Substitutions in a minibinder against ribosomal protein L14E

The target was ribosomal protein L14E from Catonella, or possibly one domain of it: MELKSGMLAISKAGHDKGELYVISSVEGKFAFLINGKKYTKLHSKKKNLLHIQPIHIDYKDVIKNAGKQFKRENFNNEDVAFAIKLYKREMVADTGKETNV

The starting design was an 82-residue minibinder: MEYNIEIELYKEDDYLFIEVYAYNENGKLVLEVQFYFEKNGEVAKYMVFEDFEYSEELVKELIKLAQDISKKFGFNQEIEED

The two are predicted to dock like this:
């Protein structure tokens, strides 16, 4: 499955293991990651592709699937941060269903 | 002012990647710096991500440290801000 700009990704190694990002771009062996806060498109975090796990959903679709109106096509820091927040809420809900059953 | 420093090194045949995390006396992350050295590159690059106020000398000291580490791994590049 090919990595694409806009996809969510989770760090699977290093100091930030478990952190969620959106892929801004891929160049060579590295992805450039954003979260709409400390890491933005113009100031992105670099990570080796082997240290990330792509989540094959675009951040814009995360917002749309949550029932929010969304018409922007261009990257926006607030939308990226919001999509990550929404996705984290669904992860917590699903994990809670699996414990001690 | 004292900082607690954590360093992560990722070395391959064609690159050296150094991530530095600096924490203040209260345990708050104040600075993250990524250094990227490439075997075929003319210059190495670094990028600073800040969360809190930090000493201006801290980045200069981290650059010197990253340079010293890079030389031990066979990289001899000047470092520039990305």
């Amino acid at each position: 499955m090919e990595l694409k700009s806009g996809m969510l990704a989770i760090s699977k190694a290093g100091h930030d293991k478990g952190e969620l990002y959106v892929i801004s771009s891929v160049e060579g062996k590295f992805a450039f990651l954003i979260n709409g806060k400390k890491y933005t498109k113009l100031h992105s975090k670099k990570k080796n592709l082997l240290h990330i796990q792509p989540i094959h959903i675009d951040y814009k679709d995360v917002i749309k699937n949550a029932g929010k109106q969304f018409k922007r096509e261009n990257f926006n820091n607030e939308d990226v941060a919001f999509a990550i927040k929404l996705y984290k809420r669904e992860m917590v809900a699903d994990t809670g269903k699996e414990t001690n059953v | 002012m004292e900082y607690n420093i954590e360093i992560e090194l990722y070395k391959e045949d064609d690159y050296l990647f150094i991530e530095v995390y600096a924490y203040n006396e209260n345990g708050k992350l104040v600075l993250e710096v990524q250094f990227y050295f490439e075997k075929n590159g003319e210059v190495a690059k670094y990028m600073v991500f800040e969360d809190f106020e930090y000493s201006e000398e801290l980045v200069k000291e981290l650059i010197k440290l990253a340079q010293d580490i890079s030389k031990k791994f066979g990289f001899n590049q000047e470092i520039e801000e990305d």

Every structure and every effect on binding described here came from computation, not from measurement.

The binder met the target mainly through four strands. Its Glu8, Tyr21 and Tyr23 gathered around target His15, while its Tyr15, Phe17, Gln34 and Tyr36 lay along target Phe30 and Lys46. Binder Phe49 rested against target Lys38, Tyr39, His43, Ser44 and Lys45, and binder Asp14, Glu32 and Asp51 formed salt bridges with target lysines. Each mutant was made from, and compared with, the best design so far, called the incumbent.

Glu50→Pro strengthened predicted binding and became the incumbent. The glutamate, in the binder's fourth strand, had only grazed target Lys38, and proline made no lasting contact, although binder Tyr21 gained a hydrogen bond to target Lys45. Proline may have steadied the local backbone, but the contacts did not settle the cause.

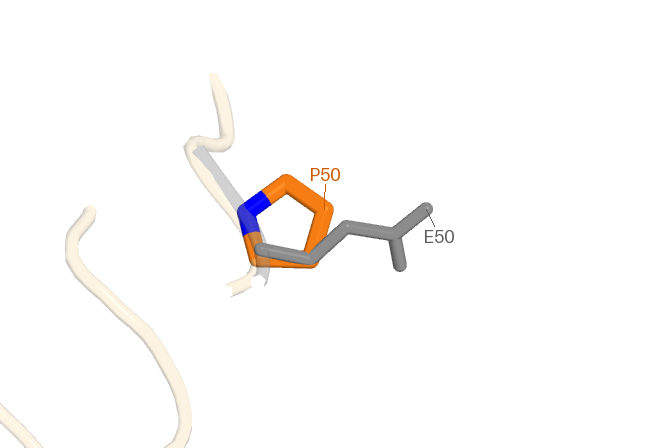
Glu50→Pro, with no target residue near enough to draw; close-ups show old side chains in gray, new ones in orange and target residues in blue. Here and below, any dashes link polar atoms that lie close in one sampled model; the text follows the consensus of the predictions, so the two can differ.

Tyr21→Leu/Tyr23→Asn/Phe49→Asp/Asp51→Trp ranked far worse, with no reliable placement on the target. The mutant removed both tyrosines at target His15, the ring beside target Tyr39 and His43, and a salt bridge to target Lys38. Any of these losses could have mattered.

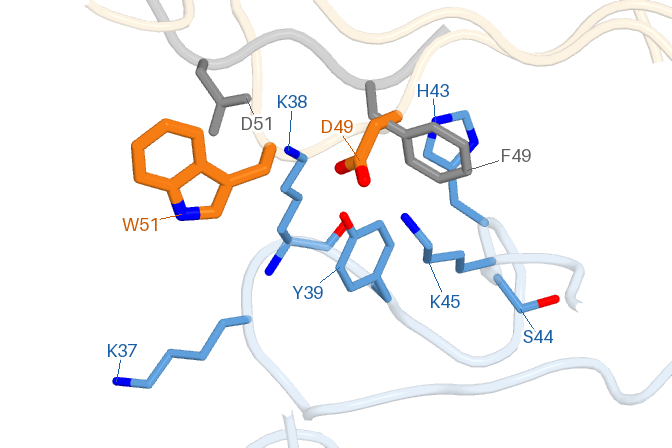
Phe49→Asp/Asp51→Trp, overlaid on the earlier pose, with target Lys38, Tyr39, His43, Ser44 and Lys45.

With Glu32→Arg, the modelled interaction became much weaker and its geometry uncertain. From the third strand, the glutamate had formed salt bridges with target Lys38 and Lys45 and a hydrogen bond to target Tyr39. Arginine presumably turned attraction to those lysines into repulsion.

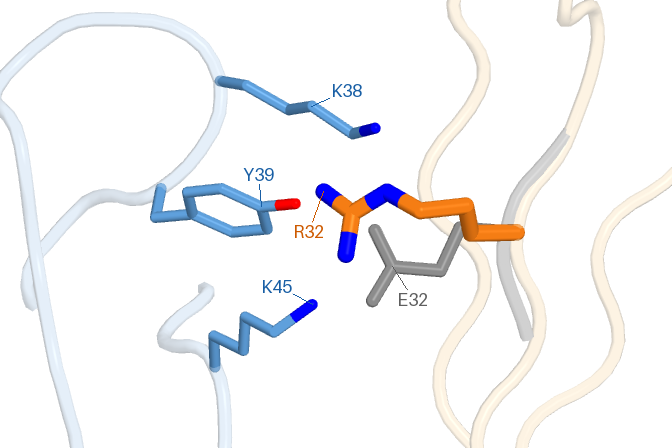
Glu32→Arg, overlaid on the earlier pose, with target Lys38, Tyr39 and Lys45.

Tyr15→Glu made predicted binding far weaker, leaving no dependable pose. This second-strand tyrosine had leaned on target Phe30. A charged carboxylate was probably a poor partner for that nonpolar ring, even on a surface rich in lysine.

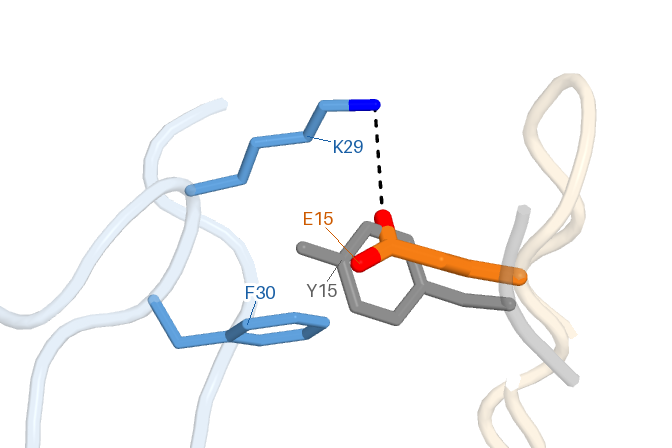
Tyr15→Glu, with target Lys29 and Phe30.

Glu12→Phe ranked much worse, and the complex could not be modelled with confidence. The first-strand glutamate had no consistent target contact, so no lost interaction explained the result. The ring may have crowded the interface, or the negative charge may have helped from a distance.

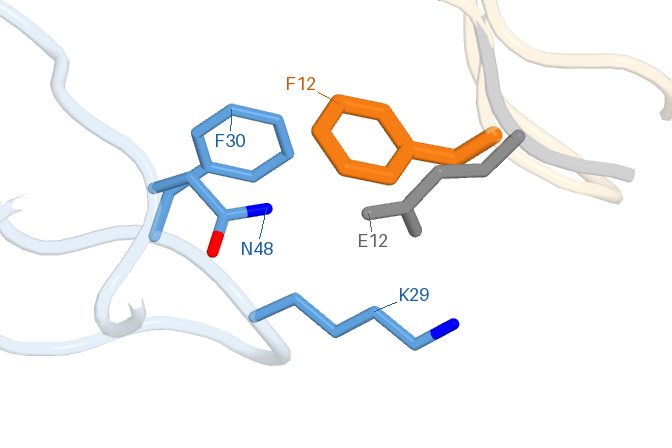
Glu12→Phe, overlaid on the earlier pose, with target Lys29, Phe30 and Asn48.

Tyr10→Glu gave a stronger modelled interaction and was carried forward. The first-strand tyrosine had rested on target His51. Glutamate kept that contact and also reached target Asn48, forming a hydrogen bond with it. A flexible, acidic side chain apparently suited this polar patch better than a ring.

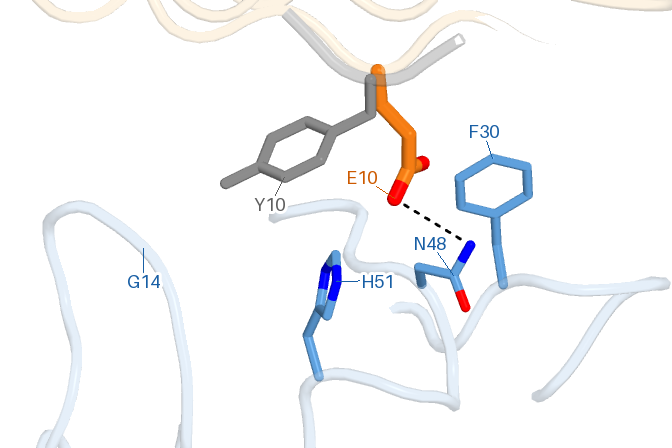
Tyr10→Glu, with target Gly14, Phe30, Asn48 and His51.

Leu29→Glu left predicted binding about the same and was not kept. The loop leucine had only brushed target Lys38, whereas glutamate formed a salt bridge with it and a hydrogen bond to target His15. Binder Glu6 also gained a hydrogen bond to that histidine, but binder Asp51 lost its bridge to Lys38. The lysine seemed simply to have changed partners.

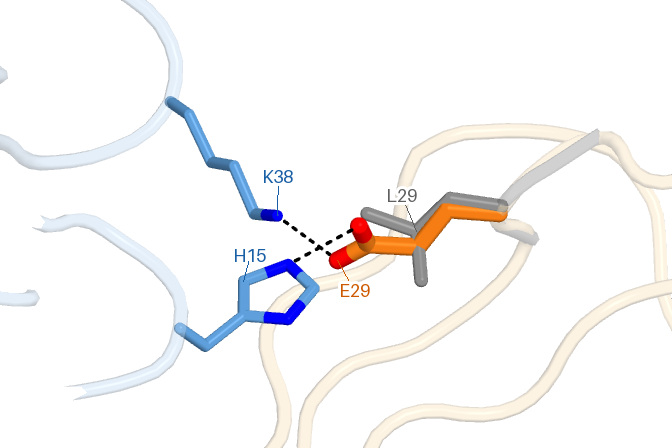
Leu29→Glu, with target His15 and Lys38.

Glu10→His/Tyr15→Asn/Tyr36→Ile/Met47→Leu ranked far worse and had no trustworthy pose. Binder Glu10 and Tyr15 had both hydrogen-bonded to target Asn48, Tyr36 had covered target Phe30 and Lys46, and Met47 had touched target His43. Losing Tyr15 was a plausible cause, given its earlier single substitution, but was not isolated here.

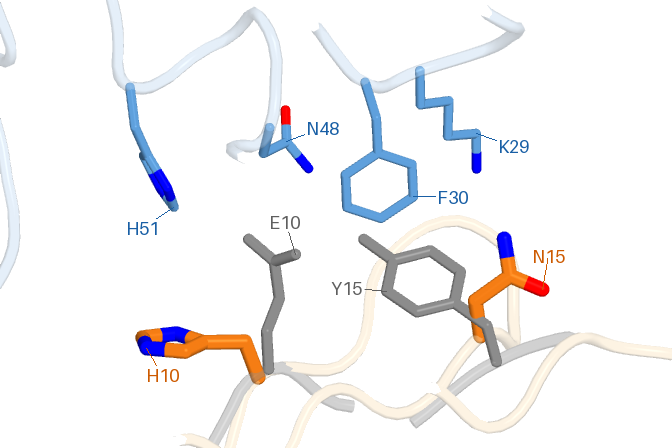
Glu10→His/Tyr15→Asn, overlaid on the earlier pose, with target Lys29, Phe30, Asn48 and His51.

For Glu6→Thr/Phe17→Met/Tyr36→Leu/Val48→Ile, predicted binding was stronger, and all four substitutions entered the incumbent. Leu36 kept the tyrosine's contacts with target Phe30 and Lys46, while Met17 touched them more lightly than phenylalanine had. Thr6 gave up a faint contact with target His15, Ile48 lost a backbone hydrogen bond to target His43, and binder Glu10 lost its bond to target Asn48.

In exchange, binder Asp14 settled against target Lys29, binder Phe49 against target Lys45, and binder Asp82 formed a salt bridge with target Lys46. Slimmer side chains at 17 and 36 may have let the surfaces fit together better, though no single substitution could be credited.

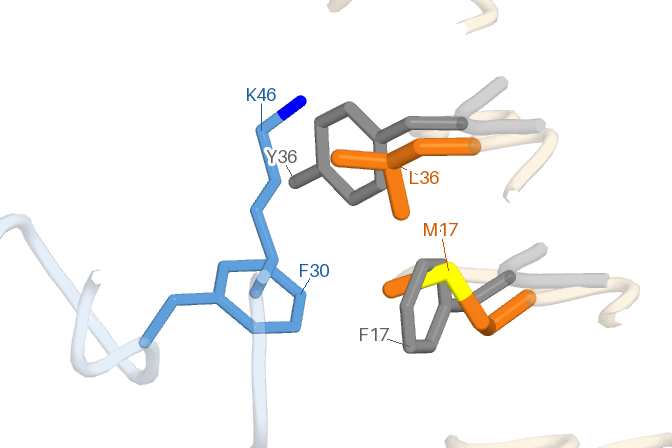
Tyr36→Leu/Phe17→Met, with target Phe30 and Lys46.

Glu8→Val/Glu19→Met/Phe49→Ile/Asp82→Leu greatly weakened the modelled interaction, and no clear binding mode remained. Binder Glu8 had hydrogen-bonded to the backbone of target His15, while Glu19 and Asp82 had paired with target Lys45 and Lys46, respectively. Nonpolar replacements could not make those bonds, and the broad ring at 49 was lost with them.

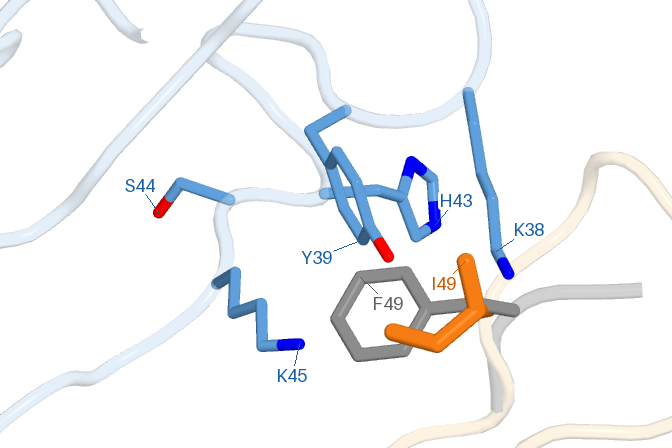
Phe49→Ile, overlaid on the earlier pose, with target Lys38, Tyr39, His43, Ser44 and Lys45.

Glu10→Ser ranked worse. Glutamate had lain against target His51, but serine held no persistent contact, and a closer fit of binder Met17 to target Phe30 did not compensate. Serine probably lacked both the reach and the charge that suited this site.

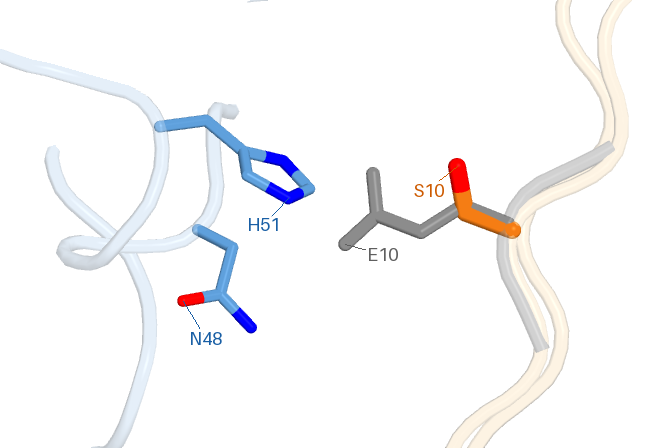
Glu10→Ser, with target Asn48 and His51.

With Glu12→Ser/Asp14→Ala/Leu29→Val/Glu32→Met, predicted binding was much weaker and the pose unresolved. Binder Glu12 and Leu29 had been marginal contacts, but Asp14 had paired with target Lys29, and Glu32 with target Lys38 and Lys45. Stripping acids from a lysine-rich interface was the likeliest explanation.

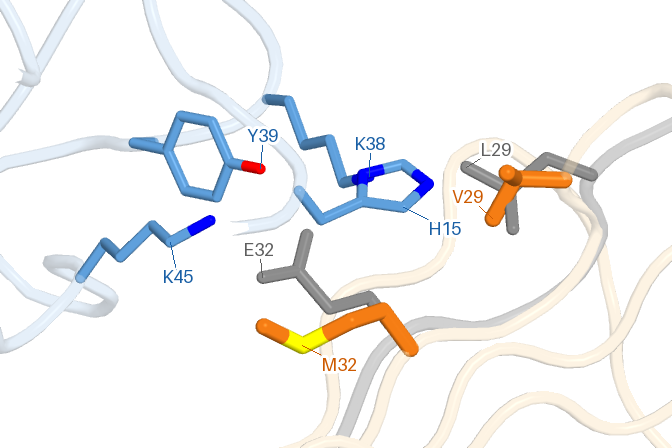
Glu32→Met/Leu29→Val, overlaid on the earlier pose, with target His15, Lys38, Tyr39 and Lys45.

Asp14→Ser/Tyr23→Lys/Leu29→Phe/Phe49→Tyr weakened the modelled interaction. Tyr49 preserved the ring's contacts and added a hydrogen bond to the backbone of target Ser44. Ser14 kept only a hydrogen bond to target Lys29, which gained a salt bridge with binder Glu10 and contact with binder Tyr15. Around target His15, however, Lys23 lost the tyrosine's hydrogen bond, Phe29 made only glancing contact, and binder Glu8 let go of both the histidine and target Gly14. That loosening may have outweighed the gains.

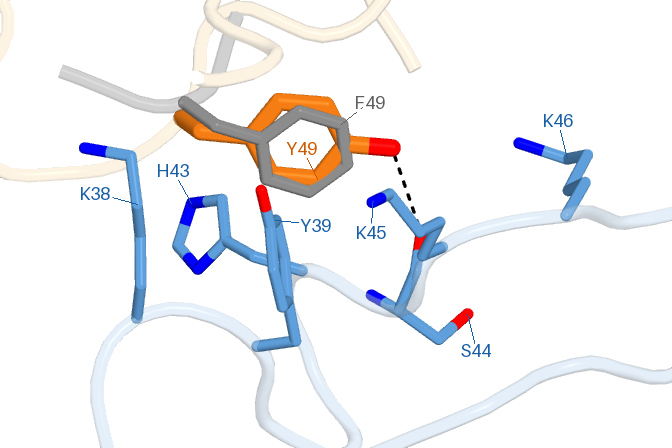
Phe49→Tyr, with target Lys38, Tyr39, His43, Ser44, Lys45 and Lys46.

Glu10→Ser/Leu36→Ser/Phe49→Trp/Asp51→Tyr ranked far worse. The serines only skimmed target His51 and Lys46, and contact from position 36 to target Phe30 vanished. Trp49 hydrogen-bonded to the backbone of target His43 but no longer touched target Lys38 or Ser44. Tyr51 bonded to target Tyr39, yet both it and binder Glu32 lacked the former salt bridges to Lys38. New polar contacts, including bridges from binder Glu12 to target Lys29 and binder Glu38 to target Lys46, apparently could not replace what was lost.

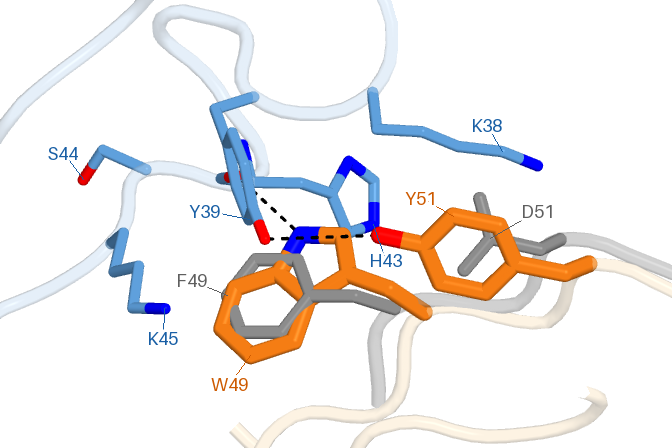
Phe49→Trp/Asp51→Tyr, with target Lys38, Tyr39, His43, Ser44 and Lys45.

Predicted binding was far weaker for Glu10→Asn/Met17→Tyr/Tyr21→Phe/Phe49→Val, which found no convincing position on the target. The mutant removed the acid beside target His51, restored bulk near target Phe30 and Lys46, and took the hydroxyl from a ring at target His15. Valine was probably too small to cover the patch under binder Phe49, though its effect could not be separated from the others.

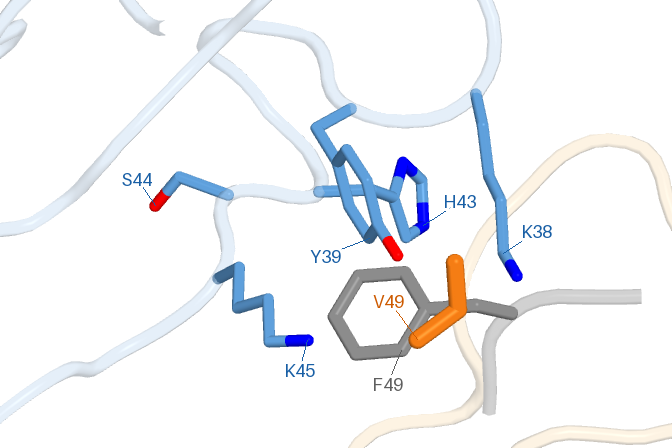
Phe49→Val, overlaid on the earlier pose, with target Lys38, Tyr39, His43, Ser44 and Lys45.

Met17→Arg/Glu32→Arg/Leu36→Gln/Phe49→Tyr ranked much worse, without a credible pose. It repeated the charge reversal facing target Lys38 and Lys45, which had been very costly alone, and put charged or polar groups where methionine and leucine had met target Phe30 and Lys46. The result therefore said little about Tyr49 itself.

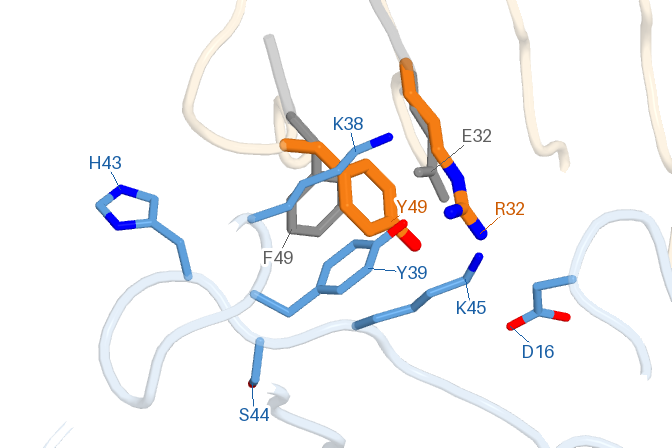
Phe49→Tyr/Glu32→Arg, overlaid on the earlier pose, with target Asp16, Lys38, Tyr39, His43, Ser44 and Lys45.

The best design overall carried Glu6→Thr/Tyr10→Glu/Phe17→Met/Tyr36→Leu/Val48→Ile/Glu50→Pro. It ranked far better than the start, and its interface was predicted with confidence.

Its sequence was: MEYNITIELEKEDDYLMIEVYAYNENGKLVLEVQFLFEKNGEVAKYMIFPDFEYSEELVKELIKLAQDISKKFGFNQEIEED

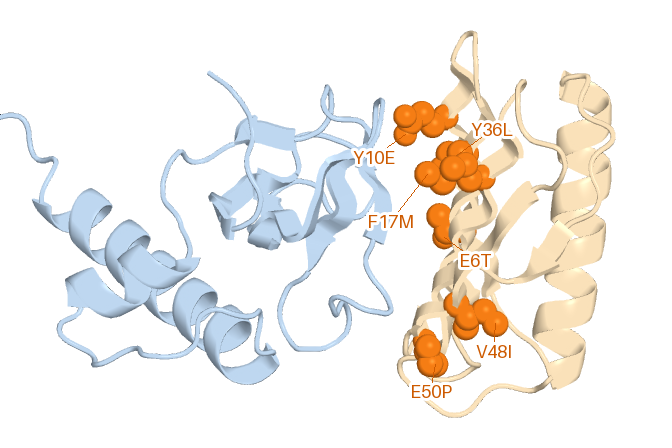
The final complex, with the target in pale blue, the binder in pale orange and side chains that differ from the start as orange spheres.

Overall, the predictions favored a binder that met the target's lysines with acids and covered its aromatic patches with rings or other nonpolar side chains. Single substitutions gave the clearest support to binder Glu32 facing target Lys38 and Lys45, binder Tyr15 on target Phe30, and glutamate rather than tyrosine or serine at binder position 10, beside target His51.

Contacts and combined mutants suggested the rest. The favored binder kept Phe49 against target Tyr39, His43 and their neighbors, a nonpolar residue such as leucine at 36, and Glu8, Tyr21 and Tyr23 around target His15. Its Asp14, Glu19, Asp51 and Asp82 paired with target Lys29, Lys45, Lys38 and Lys46, respectively. The predictions disfavored positive charge at binder position 32, an acid at 15, a bulky ring at 12, and nonpolar replacement of several interface acids together. An extra acid brought no predicted gain when it took over a lysine that already had partners.